Student: The target is a phage tail terminator family protein from Paenibacillus: MEDVKNGIRKYLSSFQTGVKAYDERIEQGFDEPCFFVLLINGSQDREFGRRYMRVDNYDIHYFPDPDNPEKRRECETVADQLYEELEYIQWEGTMYRAVGMKHQIVDDVLHFFIDVNVHLMRPKGPETKMRTLKQEAGIRG

The starting binder is: MSLEEELEEIAREAVRELKGLPENSRDYSIVFGQYMRAFLRASGGKTSLEDFREALRRAEEEQ

Tutor: All structures and outcomes here are computed predictions, with nothing measured in a lab.

Student: The binder's I30 rests against target V106, H111 and F113, while its R37 forms a salt bridge with target E32 and touches F63. Is I30Q with R37L enhancing, neutral or detrimental for affinity?

Tutor: Strongly detrimental, by prediction. No reliable bound arrangement emerges. Losing nonpolar packing or the salt bridge could be responsible, but the mutations can't be separated.

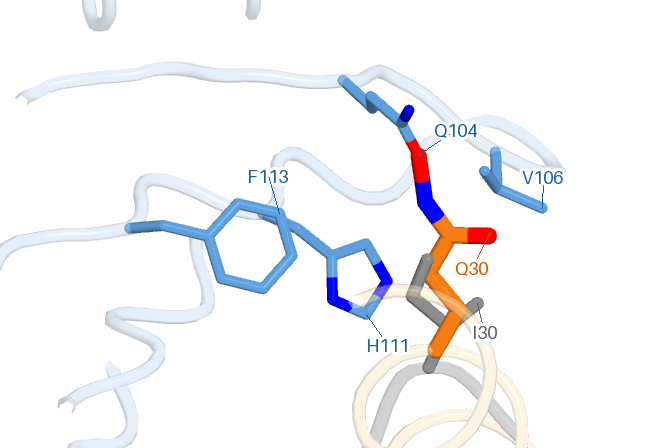
Binder I30Q, with the old side chain gray, the new one orange, and target Q104, V106, H111 and F113 blue. Only one of the repeated predictions is pictured each time, with dashes for its possible hydrogen bonds; the discussion ignores those that don't recur across predictions.

Student: Binder M36 lies against target F36 and F63. How would M36Y change engagement?

Tutor: It is predicted to weaken engagement. Tyrosine keeps target F36 but loses F63, so flexible methionine probably fits these rings better.

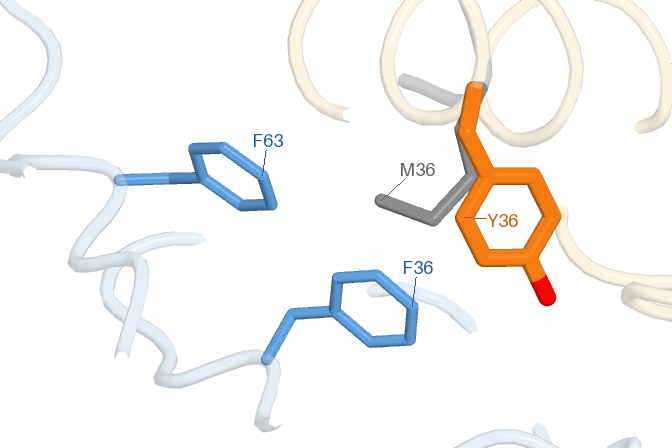
M36Y beside target F36 and F63.

Student: Back at the target's V106, H111 and F113 patch, how does the I30L variant bind compared with the current lead?

Tutor: About equally in the model, so the starting design stays. Leucine trades target V106 for Q104 and contacts appear elsewhere, without net benefit. A similar nonpolar side chain seems tolerated.

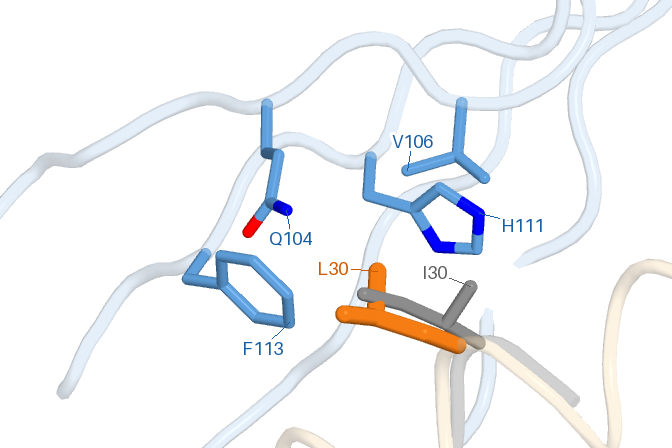
I30L among target Q104, V106, H111 and F113.

Student: Binder R26 touches target F113 and sits near K102, another positive charge. Is R26F an upgrade?

Tutor: No, it's a predicted downgrade. Phenylalanine removes the repulsion and meets target I40, K102 and F113, so the contacts don't explain the loss.

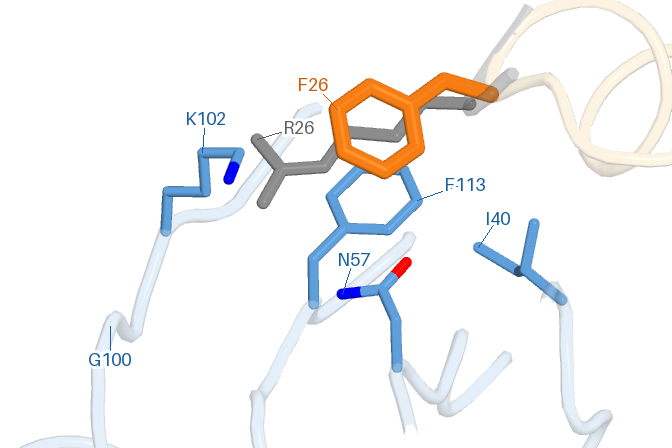
R26F near target I40, K102 and F113.

Student: Binder G33, in the second helix, grazes target H61 and F63. How would you classify G33Q?

Tutor: As highly detrimental to predicted affinity. The binder has no dependable placement, perhaps because glutamine needs room where the helix closely approaches the target.

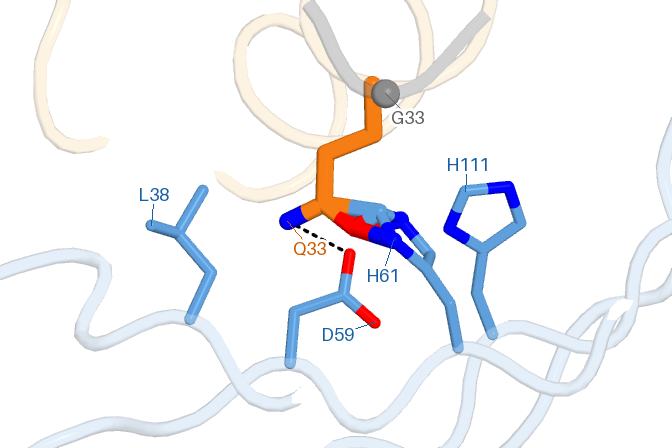
G33Q with target L38, D59, H61 and H111.

Student: How would I30K, replacing the isoleucine against target V106, H111 and F113, affect engagement?

Tutor: Modelled engagement weakens. Lysine keeps target H111 and F113 and hydrogen-bonds to Q104, but loses V106. The new bond probably doesn't repay placing a charge on a largely nonpolar patch.

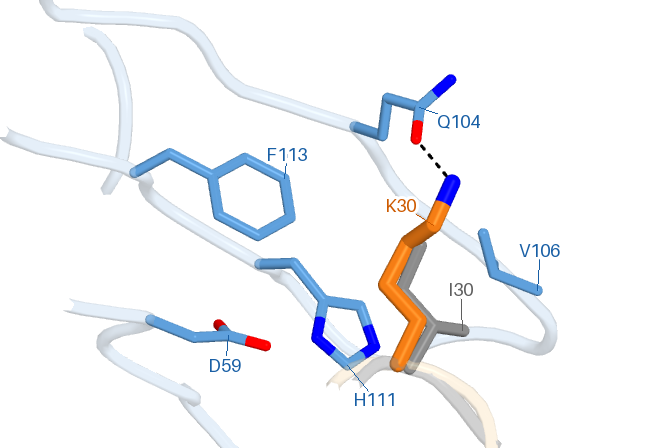
I30K beside target Q104, V106, H111 and F113.

Student: R26H replaces the arginine by target K102 and F113. How does this variant compare?

Tutor: It is expected to bind much as the current lead does, and isn't kept. Histidine, mostly uncharged, still touches target F113. Simply removing the positive charge appears insufficient.

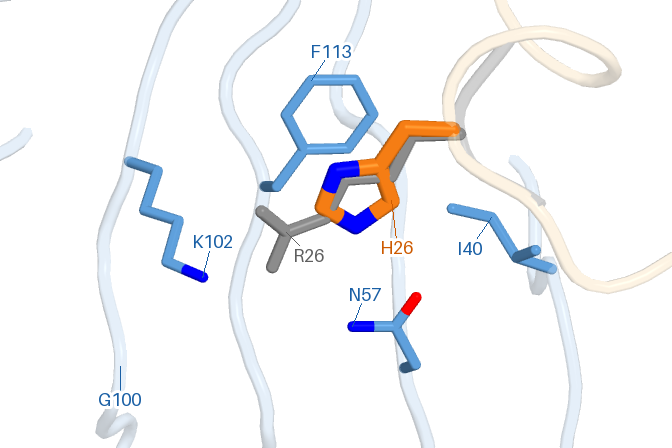
R26H near target I40, K102 and F113.

Student: Binder L40 leans on target F30. Is L40W an upgrade?

Tutor: No, the prediction is a sideways move, so leucine stays. Tryptophan covers target G29 as well as F30, and binder S48 meets target E27, but the added contact seems to offer little.

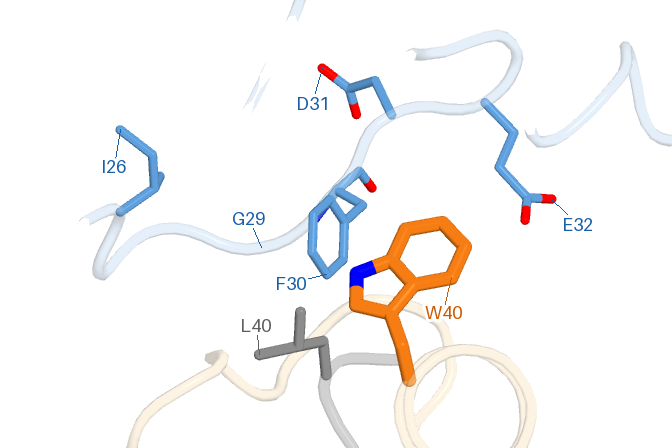
L40W beside target I26, G29 and F30.

Student: Binder R26 neighbours target K102 and F113, while binder R37 pairs with target E32 and touches F63. How would you classify R26E with R37K?

Tutor: Enhancing, by prediction, and this variant becomes the current lead. Glutamate forms a salt bridge with target K102 and keeps F113. Lysine gives up target E32, but lies against F30, F63 and V109 and hydrogen-bonds to the D107 backbone. Turning repulsion into attraction plausibly helps, though neither mutation can be credited alone.

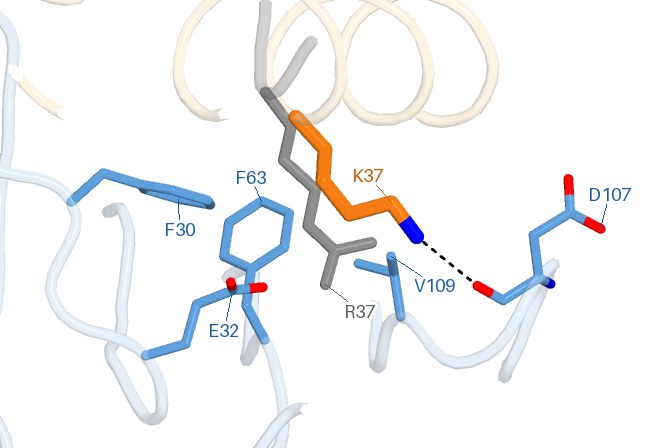
R37K among target F30, E32, F63, D107 and V109.

Student: In this lead, binder Q34 only brushes target D107. How would Q34N change engagement?

Tutor: It strengthens predicted engagement and is carried forward. Asparagine hydrogen-bonds to target H111 and the V106 backbone, and touches V109. The shorter amide seems better positioned, even though binder K37 loses target F30 and D107, and binder R41 also leaves F30.

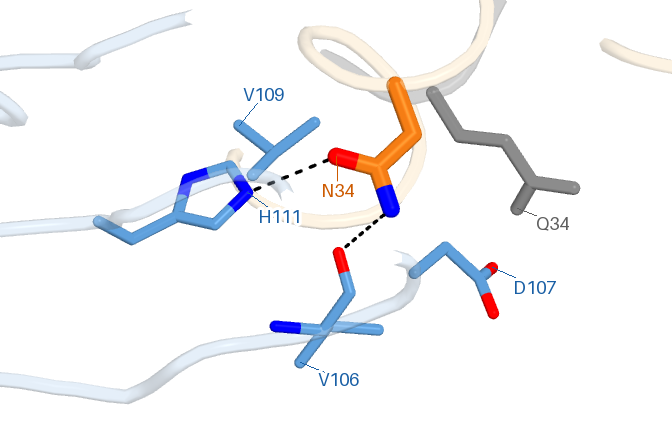
Q34N with target V106, D107, V109 and H111.

Student: Binder K37 now contacts target F63 and V109, while the binder's loop residue T47 skims target E27 and Q28. How does a variant with K37I and T47N bind?

Tutor: More weakly than the current lead, in the model. Isoleucine touches target F30 and F63, and asparagine just grazes E27. Binder M36 loses target L38, and binder L40 loses target F36. The helix may sit differently, through either mutation.

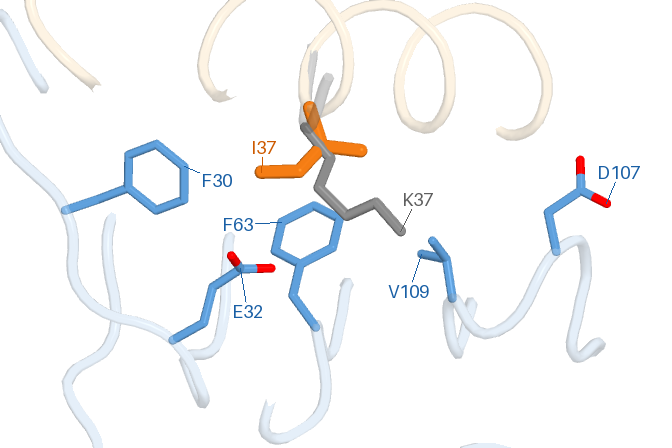
K37I near target F30, F63 and V109.

Student: Binder N24, in a loop, makes a backbone hydrogen bond to target N41. Is N24P an upgrade?

Tutor: No, it's a computed downgrade. Proline rests against target I40 and N41, but the hydrogen bond disappears. Its lack of a backbone NH, or its rigidity, may be why.

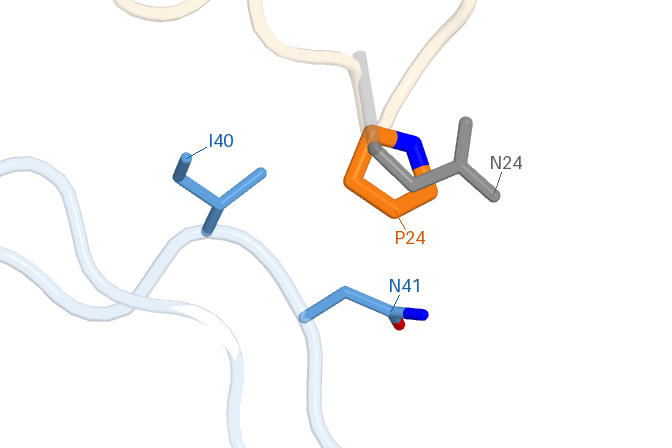
N24P beside target I40 and N41.

Student: Binder Y35 has no consistent contact with the target. Is Y35H enhancing, neutral or detrimental?

Tutor: Enhancing for predicted affinity, so it joins the current lead. Histidine makes no lasting contact either, and the interface offers no explanation.

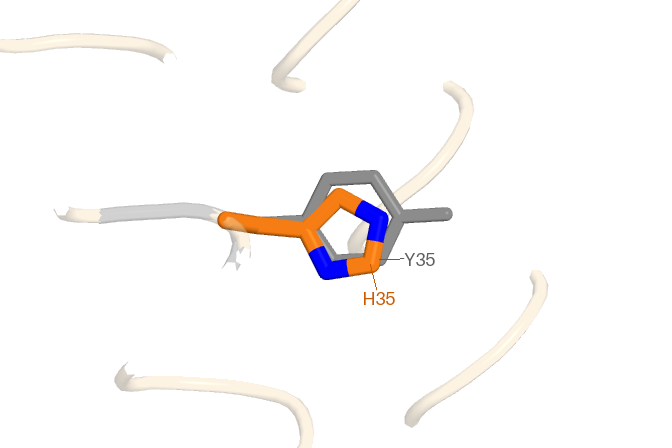
Y35H, with no target residue close enough to draw.

Student: Binder G33 lightly touches target H61, F63 and H111. What would G33T do to engagement?

Tutor: It is predicted to weaken it greatly. Threonine hydrogen-bonds to target H61 and presses against H61 and H111, but binder N34 loses its hold on target V106, V109 and H111. Together with G33Q, this suggests there is little room for a side chain.

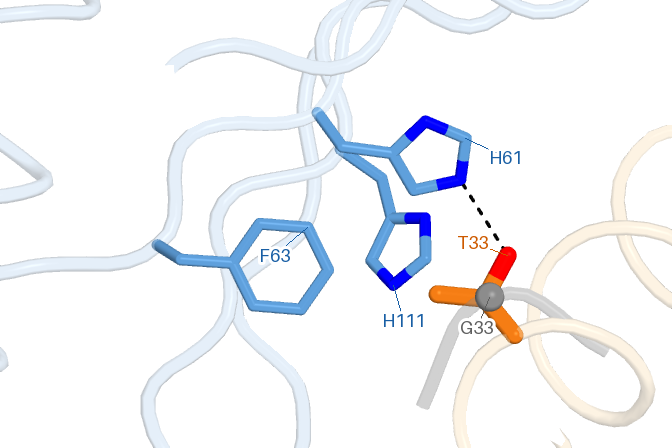
G33T facing target H61, F63 and H111.

Student: Binder I30 sits on target V106, H111 and F113, and binder S48, in a loop, touches target E27. How does a variant with I30H and S48H compare?

Tutor: It is expected to bind far more weakly than the current lead, with no trustworthy bound structure. The earlier polar replacements make I30H a suspect, but S48H may contribute.

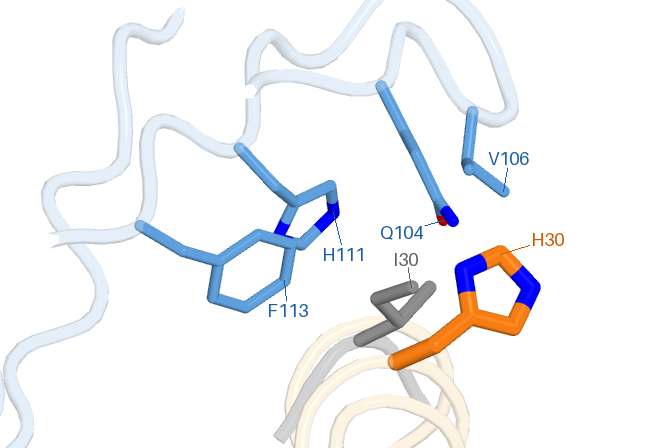
I30H among target Q104, V106, H111 and F113.

Student: Binder Y28 makes no persistent target contact. Is Y28A an upgrade?

Tutor: No, it's a downgrade in the prediction. Alanine also lacks such contact, so the interface doesn't account for it. Tyrosine might support the binder's own fold.

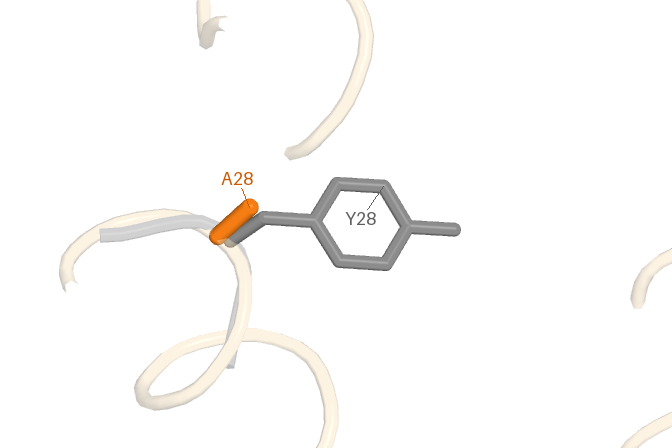
Y28A, with no target residue near enough to show.

Student: Which design is best overall?

Tutor: The one carrying R26E, Q34N, Y35H and R37K, which has a confidently modelled interface and is predicted to bind far better than the start: MSLEEELEEIAREAVRELKGLPENSEDYSIVFGNHMKAFLRASGGKTSLEDFREALRRAEEEQ

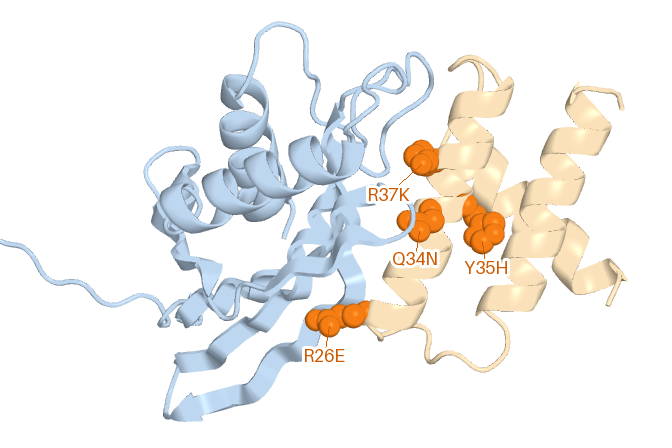
The final complex, with the target pale blue, the binder pale orange and side chains that differ from the start as orange spheres.

Student: What does this target want from a binder?

Tutor: The predictions favor a helix laid across the target's strands, with nonpolar side chains at the main contacts. That means isoleucine or leucine at binder position 30 against target H111 and F113, methionine at 36 against target F36, L38 and F63, and leucine at 40 by target F30, where tryptophan brings no gain. Glycine at 33 appears to let the helix sit close.

Around these, they favor a short amide at binder position 34 for target H111 and the V106 backbone, and glutamate at 26 facing target K102, in combination with lysine at 37. Binder N24 keeps its backbone bond to target N41. Binder S29 and R41 pair with target D59 and E32 respectively, though no variant tests them. Away from the contacts, histidine is preferred to tyrosine at binder position 35, and tyrosine to alanine at 28.

In the binder, the predictions argue against added bulk at 33, polar or charged residues at 30, tyrosine at 36, phenylalanine at 26 and proline at 24.